# Fitting a nanobody to an Alistipes transcriptional regulator

We began with a nanobody whose three CDR loops lay against a helix-turn-helix transcriptional regulator from Alistipes. Nothing here was measured: every structure and outcome came from computer prediction.

Target sequence: MRDAELFARIEYLMQTEGVYRQNDLTIERLAERLDTNRTYISRAINQQAGKTFSSYVNSYRIDEAVRRLSDVDDDTPLKALAQTLGYNHLQTFYTSFQSAIGMPPSKYREKLLKLHREHQL

Starting nanobody: EVQLVESGGGVVQPGGSLRLSCVASRILFRGFIMAWYRQTPGNQRDWLATITIFSIKKYADSVKGRFTVSRDNAKNTVYLQMNSLRPEDTALYYCRDEILDYWGQGTLVTVSS

A model of the two together, with the target as the first chain:
């Protein structure tokens, strides 16, 4: 199976089934699901996205976090949001979000709410 | 460190148009929420427009219909298209990253007959 074809199947699982939300997702579980091995999964992700498996999964989780935290009508508590996104610990979510966005998710939500109250968003 | 650089300011007659650009000069600019402001002497900076990374836009009433904010994420650039310019649009124009609180240095727009 070619790297691009395998990557397209991985992308389909991420985008359509949201497998990044599974707290027990591993490269091995993904490889089993796709009837392949971890070496092929890792290579396909690296060649097509330039990322490790862990970084690739986190990118989907953080993208959804940003979308939900930017929605002022979504008041999901941060602990529940982290669990929904597949993080086993709230601290891991905070660390991953801060690394990707440059601030904790609570401060991000606060800034979005302030902009909305001021009619600037 | 992200550095924001505005350009495209200048002198234009009333009714004219200008397009401002705001370019991030450093790597990994994300610009999740970007905004344009302007400032006249002796006044606070006035908010003009906001654009999200998903291209959701909002405008101040004073510029709605005349100004359009847009972005090219591949170029790390945000734009402000200013049409039907009036003398009261004369100001120093700034872009801002609303998430990281970075300001550009500003670009001067002068609208004079």
């Amino acid at each position: 199976m070619r790297d691009a074809e395998l990557f397209a199947r991985i992308e389909y699982l991420m985008q359509t089934e949201g497998v990044y939300r599974q707290n027990d997702l591993t490269i091995e579980r993904l490889a089993e699901r796709l009837d392949t091995n971890r070496t092929y999964i890792s290579r396909a992700i690296n060649q097509q996205a330039g990322k490790t498996f862990s970084s690739y999964v986190n990118s989907y989780r953080i993208d959804e976090a940003v979308r939900r935290l930017s929605d002022v009508d979504d008041d999901t508590p941060l602990k529940a949001l982290a669990q929904t996104l597949g993080y086993n610990h709230l601290q891991t979510f905070y660390t991953s979000f801060q690394s990707a966005i440059g601030m904790p998710p609570s401060k991000y939500r606060e800034k979005l709410l302030k902009l909305h109250r001021e009619h600037q968003l | 460190e992200v550095q924001l650089v505005e350009s495209g300011g200048g002198v234009v007659q009333p009714g004219g148009s200008l397009r401002l650009s705001c370019v991030a000069s450093r790597i990994l600019f994300r610009g999740f929420i970007m905004a344009w402001y302007r400032q006249t002497p002796g006044n606070q900076r006035d908010w003009l427009a906001t654009i999200t990374i998903f291209s959701i836009k909002k405008y101040a009433d004073s510029v709605k219909g005349r100004f359009t904010v847009s972005r090219d994420n591949a170029k790390n650039t945000v734009y402000l298209q200013m049409n039907s310019l009036r003398p009261e649009d004369t100001a120093l124009y700034y872009c801002r990253d609303e998430i990281l609180d970075y300001w550009g240095q500003g670009t001067l727009v002068t609208v004079s007959s």

Numbering runs sequentially along each chain, without an antibody scheme. In CDR1, Arg30 reached the target's Ala100, Phe32 lay on Val66 and Ile101, and Ile33 on Leu112 and Leu115. In CDR2, Phe54 covered the target's Val66 and Arg67, while Thr50 and Lys58 joined framework residues Tyr37 and Trp47 around its tail, Gln120 and Leu121. In CDR3, Ile99 rested on the target's Met103 and Tyr108, and Asp101 formed a salt bridge with Lys111.

Each design was compared with its parent, the best design up to that point.

## 1. R30L

We first had mutant R30L; predicted binding was diminished. Arg30 in CDR1 had rested on the target's Ala100 and hydrogen-bonded to its backbone. Leucine, shorter and unable to donate that bond, found no lasting contact.

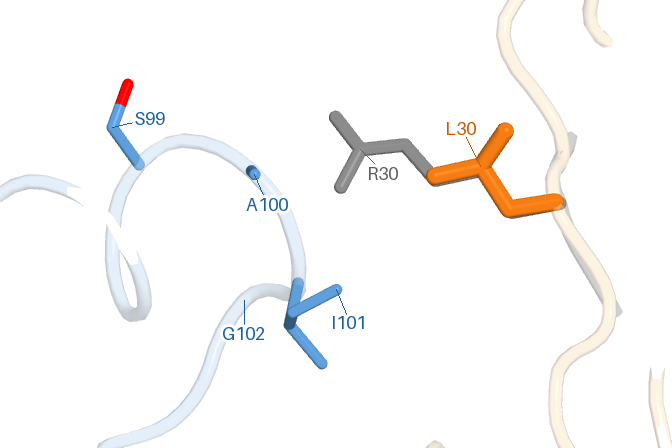
R30L near target Ala100 and Ile101, with the old side chain gray, the new one orange and target residues blue. The close-ups each come from a single predicted structure, whose polar contacts are dashed; the discussion ignores those that don't recur across predictions.

## 2. T52A

Under T52A, modelled binding was roughly preserved. Both side chains at this CDR2 position only grazed the target's Leu121. The binder's Phe32 left Val66 and Ile101, but Phe29 and Ile53 took over those surfaces and Gly31 gained a backbone bond to the target's Tyr108, perhaps an even trade. We kept the parent.

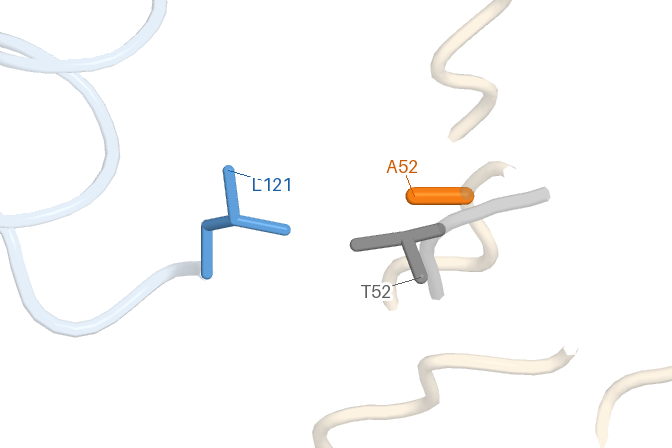
T52A beside target Leu121.

## 3. R30F, I33V and L100I

The R30F, I33V, L100I mutant was expected to bind less avidly than the parent. The original residues had met the target's Ala100, its Leu112 and Leu115, and its Gly102, respectively. The model could not place the mutant reliably, and no single substitution could be blamed.

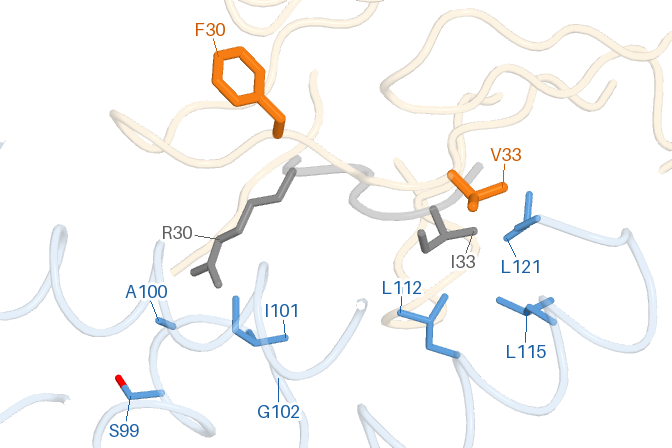
I33V and R30F with target Ala100, Ile101, Leu112 and Leu115.

## 4. K58S

The predicted effect of K58S was weaker binding. Lys58 in CDR2 had lain along the target's Gln120 and Leu121. Serine may have been too short to do so, though its pose was too uncertain to tell.

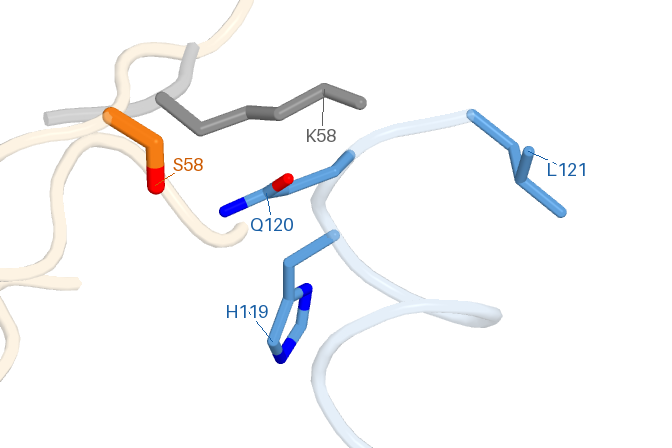
K58S near target His119, Gln120 and Leu121.

## 5. K58Y

Put simply, K58Y made the binder stick far less tightly in the model. No dependable pose emerged. A rigid aromatic ring apparently could not stand in for the flexible, charged lysine along the target's tail.

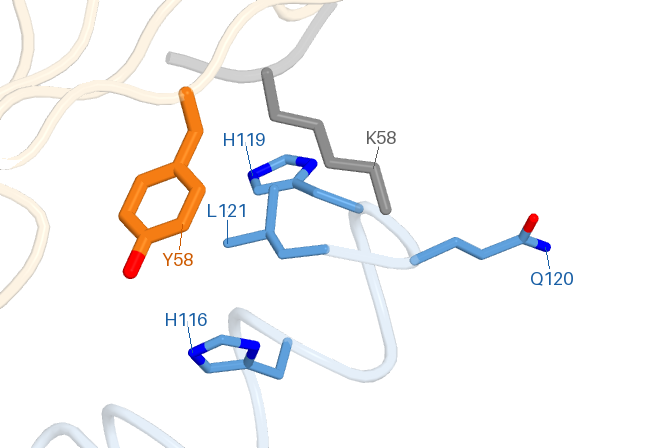
K58Y near target His116, Gln120 and Leu121.

## 6. E98R

Next came mutant E98R; computed binding was diminished. Glu98 in CDR3 had leaned on the target's Leu115, and the mutant's placement was uncertain. Reversing the charge near the target's Lys111 might have been unfavorable, but the contacts did not establish that.

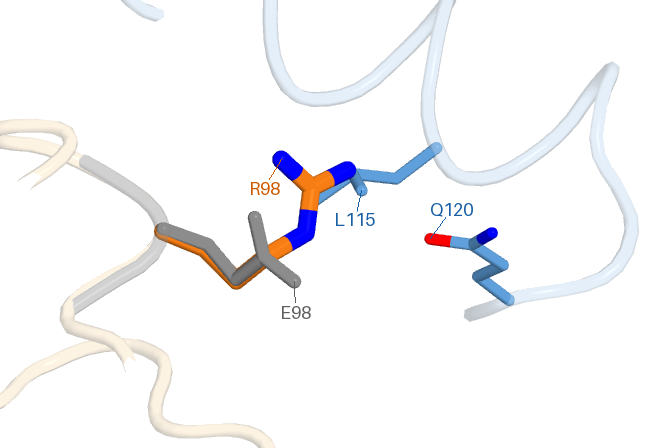
E98R laid onto the parent's pose, with target Leu115 and Gln120.

## 7. T50F

Binding under T50F was predicted to be impaired. Thr50 in CDR2 had hydrogen-bonded to the backbone of the target's Gln120; phenylalanine instead lay against Leu112 and Leu115. The binder shifted, Tyr37 and Trp47 let go of Gln120, and Phe32 left Val66. The new hydrophobic contacts, including Trp47 on Leu121, seemingly did not compensate.

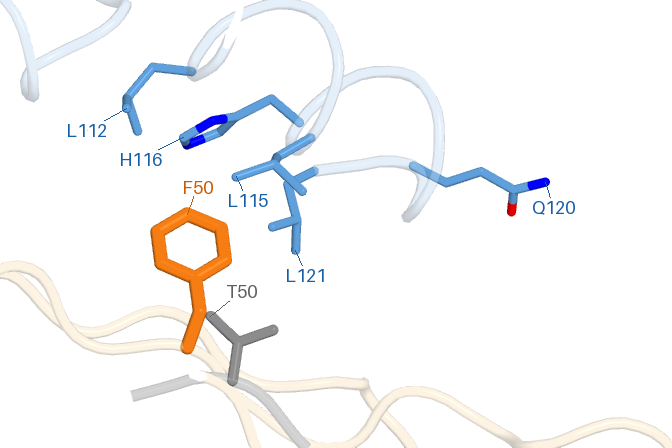
T50F among target Leu112, Leu115, Gln120 and Leu121.

## 8. K58Q

The K58Q mutant was expected to bind far less avidly than the parent. Glutamine kept much of lysine's length and could still donate hydrogen bonds, yet gave no trustworthy pose. That suggested the full reach or positive charge mattered beside the target's Gln120 and Leu121.

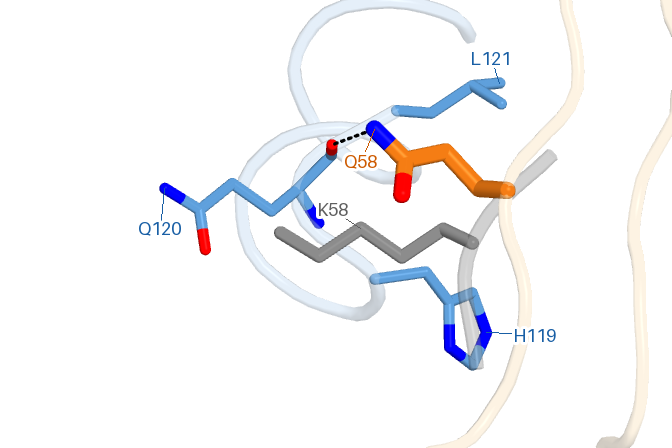
K58Q near target His119, Gln120 and Leu121.

## 9. F54H

The computed effect of F54H was stronger binding. Phe54 in CDR2 had covered the target's Val66 and Arg67, whereas histidine hydrogen-bonded to Ser70, a polar partner that plausibly suited its ring nitrogens. The pose shifted: the binder's Leu28 reached Ile101, Ile33 reached Leu121, and the Gly31 backbone bonded to Tyr108.

The binder lost the same contacts with Gln120 and Val66 through Tyr37, Trp47 and Phe32 as under T50F, so those were evidently replaceable. F54H was carried forward.

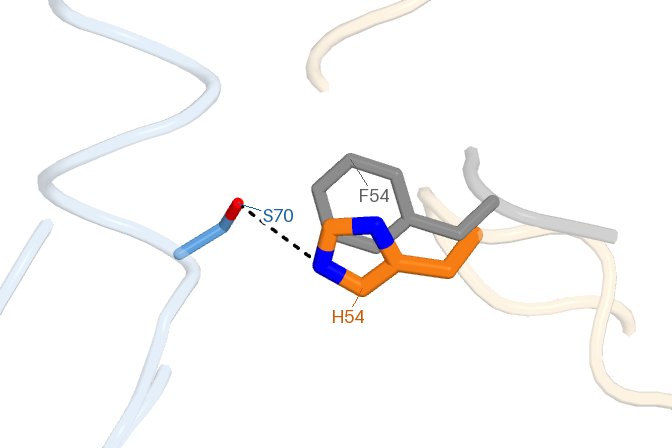
F54H with target Ser70, the old binder laid onto the new pose.

## 10. I99Q

I99Q left the binder sticking far less tightly, by prediction. Ile99 in CDR3 had nestled among the target's Met103, Tyr108, Lys111 and Leu112. With glutamine the model found no convincing arrangement, probably because a polar amide suited this largely hydrophobic pocket poorly.

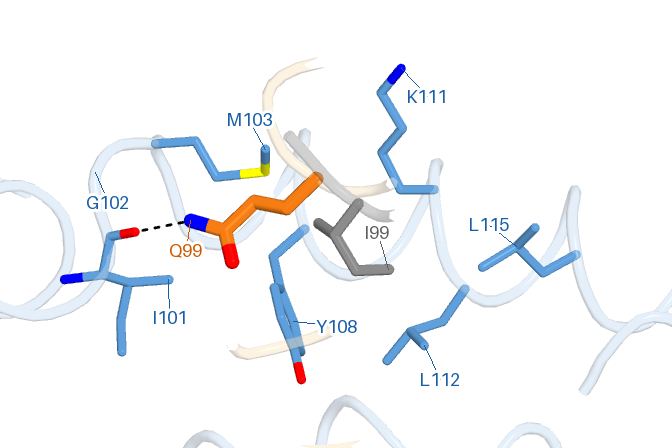
I99Q among target Met103, Tyr108, Lys111 and Leu112.

## 11. T52S

With mutant T52S, predicted binding was enhanced. Serine touched the target's Leu121 as threonine had. Elsewhere, the binder's Ile99 gained a backbone hydrogen bond to Lys111, while Lys58 lost Leu121 and a bond to the Gln120 backbone. Removing a methyl group may have let the loops settle differently, but the local contact did not explain the gain. T52S joined F54H in the parent.

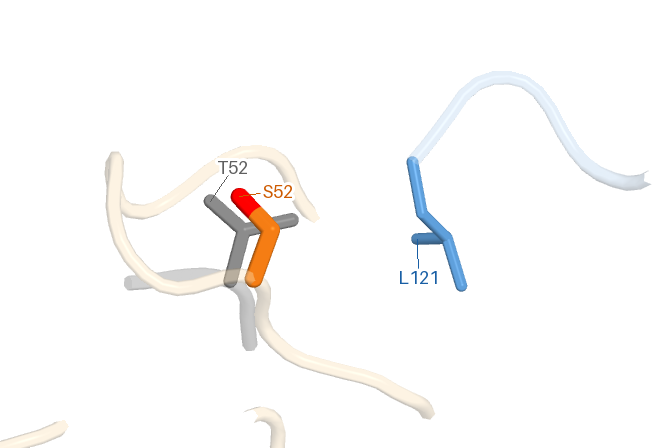
T52S beside target Leu121.

## 12. G31Y, T50Y and I53L

Under G31Y, T50Y and I53L together, modelled binding was greatly improved. Gly31 had offered only its backbone bond to the target's Tyr108. Tyrosine kept that, covered Asp63, Val66 and Ile101, and hydrogen-bonded to Asp63. Tyr50 retained threonine's contact with the target's Leu121 and added both packing and a hydrogen bond with His119. Leu53 stayed on Ser70 but gave up Leu112. The binder's Phe32 also gained Tyr108, while Leu28 left Ile101.

Each tyrosine paired a broad ring with a hydroxyl, which seemed to suit these mixed surfaces, although no substitution was tested alone. All three were carried forward.

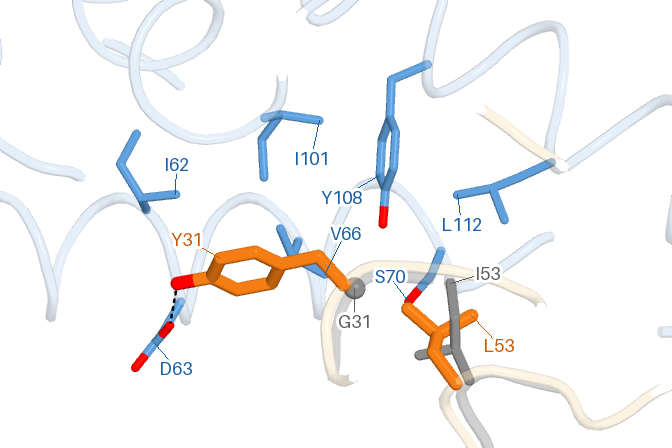
G31Y and I53L with target Asp63, Val66, Ser70, Ile101 and Tyr108.

## 13. Y31V, F32Y and K58E

The Y31V, F32Y, K58E mutant was expected to bind far less avidly than the parent. It removed the ring and hydroxyl facing the target's Asp63, added a hydroxyl near Ile101 and Tyr108, and reversed the charge beside Gln120. The pose was unreliable, and any of these could have contributed.

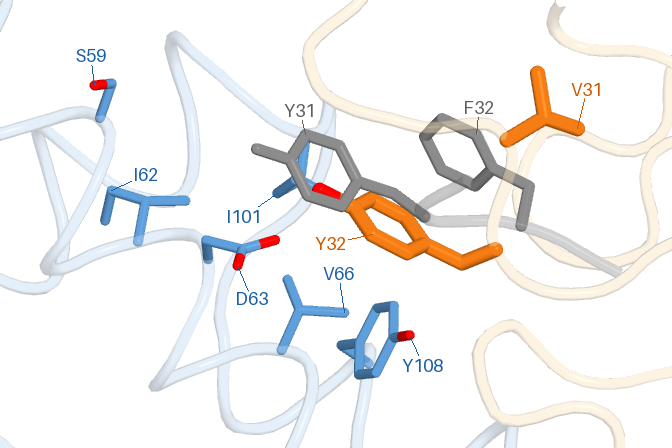
Y31V and F32Y near target Asp63, Val66, Ile101 and Tyr108.

## 14. K58W

The predicted effect of K58W was much weaker binding, with no clear docking position. By now Lys58 touched only the target's Gln120, yet small, polar and aromatic replacements had all fared poorly. Each removed the positive charge, a possible explanation, though this modest contact did not account for the sensitivity.

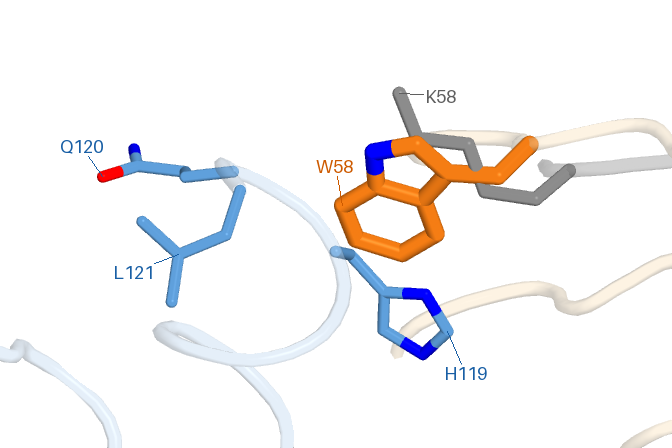
K58W near target His119, Gln120 and Leu121.

## 15. I56V

In the model, I56V left the binder sticking about as tightly as before. Both side chains in CDR2 merely brushed the target's Gln120 and Leu121, so trimming one carbon presumably cost little. The parent stayed.

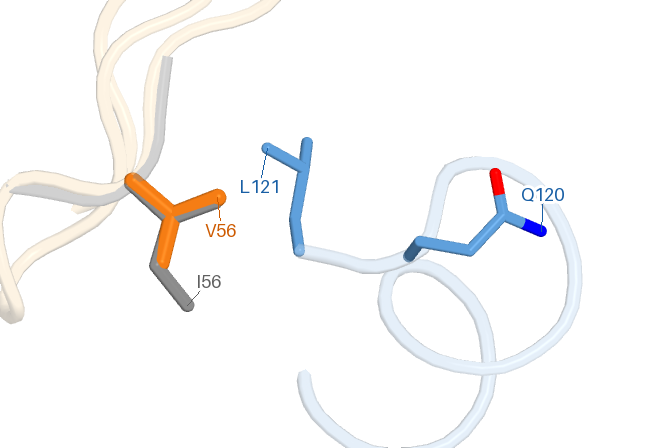
I56V near target Gln120 and Leu121.

## 16. Y31R

For mutant Y31R, computed binding was greatly diminished, and the pose became uncertain. Arginine could in principle have paired with the target's Asp63. The result suggested that tyrosine's ring over Val66 and Ile101 offered something a complementary charge could not.

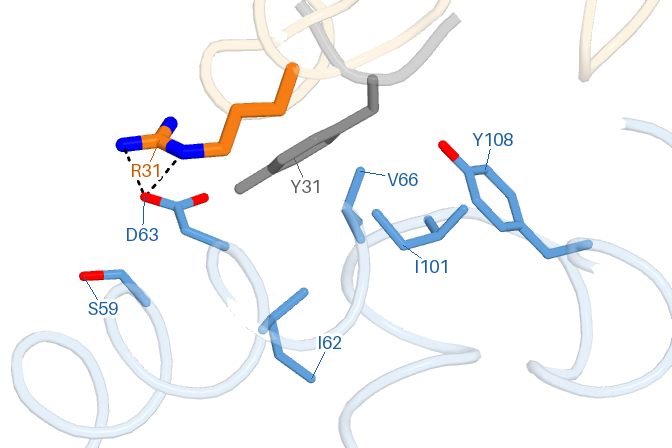
Y31R near target Asp63, Val66, Ile101 and Tyr108.

## 17. I33V, Y50W and S52Q

Under I33V, Y50W and S52Q, predicted binding was severely impaired. Ile33 had fitted against the target's Leu112, Leu115 and Leu121, while valine only skimmed the surface. Trp50 kept Leu121 but lost His119. Gln52 traded Leu121 for Val66 and bonded to Ser70 and Tyr108.

As the binder shifted, its Leu53 and His54 left Ser70 and its Phe32 left Tyr108. The new bonds apparently did not repay the losses, though the three effects could not be separated.

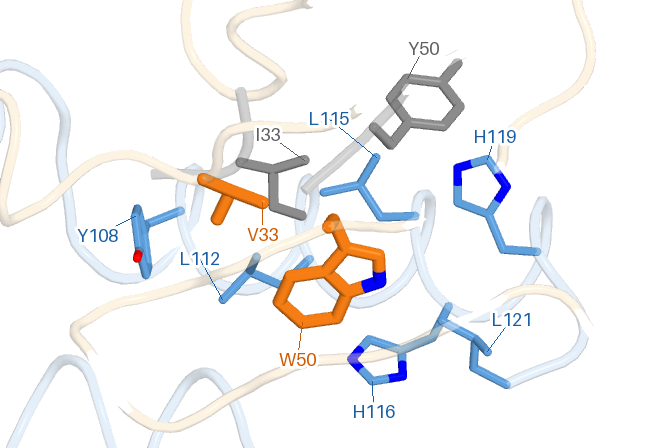
I33V and Y50W with target Leu112, Leu115, His119 and Leu121.

## 18. I99E

The I99E mutant was expected to bind far less avidly than the parent, and could not be placed with confidence. The target's Lys111 offered glutamate a possible partner, but Met103, Tyr108 and Leu112 made the pocket mostly hydrophobic. As with glutamine, burying a polar group probably cost too much.

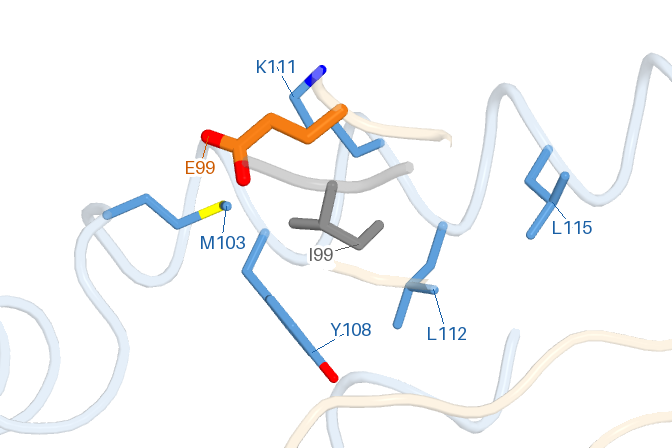
I99E among target Met103, Tyr108, Lys111 and Leu112.

## What the predictions favor

The best design was number 12, carrying G31Y, T50Y, T52S, I53L and F54H. Its interface was confidently modelled, and its predicted binding far exceeded that of the start.

Final nanobody: EVQLVESGGGVVQPGGSLRLSCVASRILFRYFIMAWYRQTPGNQRDWLAYISLHSIKKYADSVKGRFTVSRDNAKNTVYLQMNSLRPEDTALYYCRDEILDYWGQGTLVTVSS

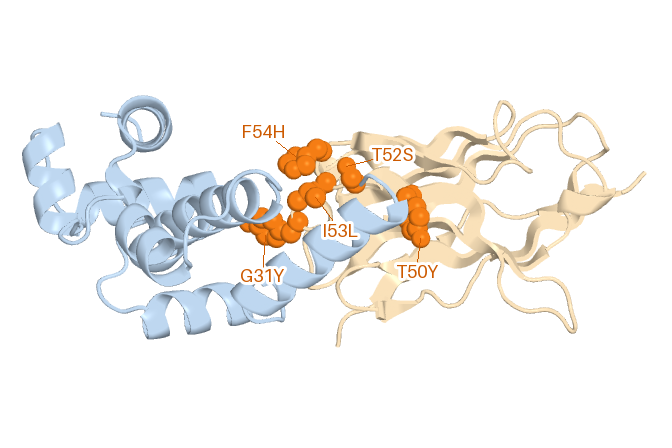
The final complex, with the target pale blue, the binder pale orange and side chains that differ from the start as orange spheres.

The predictions favored a hydrophobic center: the binder's Ile99 in the pocket formed by the target's Met103, Tyr108, Lys111 and Leu112, with Phe32 on Ile101 and Tyr108, and Ile33 on Leu112, Leu115 and Leu121.

Around it, they favored side chains that could hydrogen-bond. The binder's Tyr31 served the target's Asp63 and neighboring hydrophobic patch, Tyr50 its His119, and His54 its Ser70. Small Ser52 suited the space by Leu121. The binder's Arg30 and Asp101 ended in salt bridges with the target's Asp63 and Lys111, and Lys58 beside Gln120 outperformed every replacement tried.

The substitutions to avoid, by these predictions, were polar or charged residues at binder position 99, arginine at 31 or 98, leucine at 30, and anything that gave up the lysine at 58.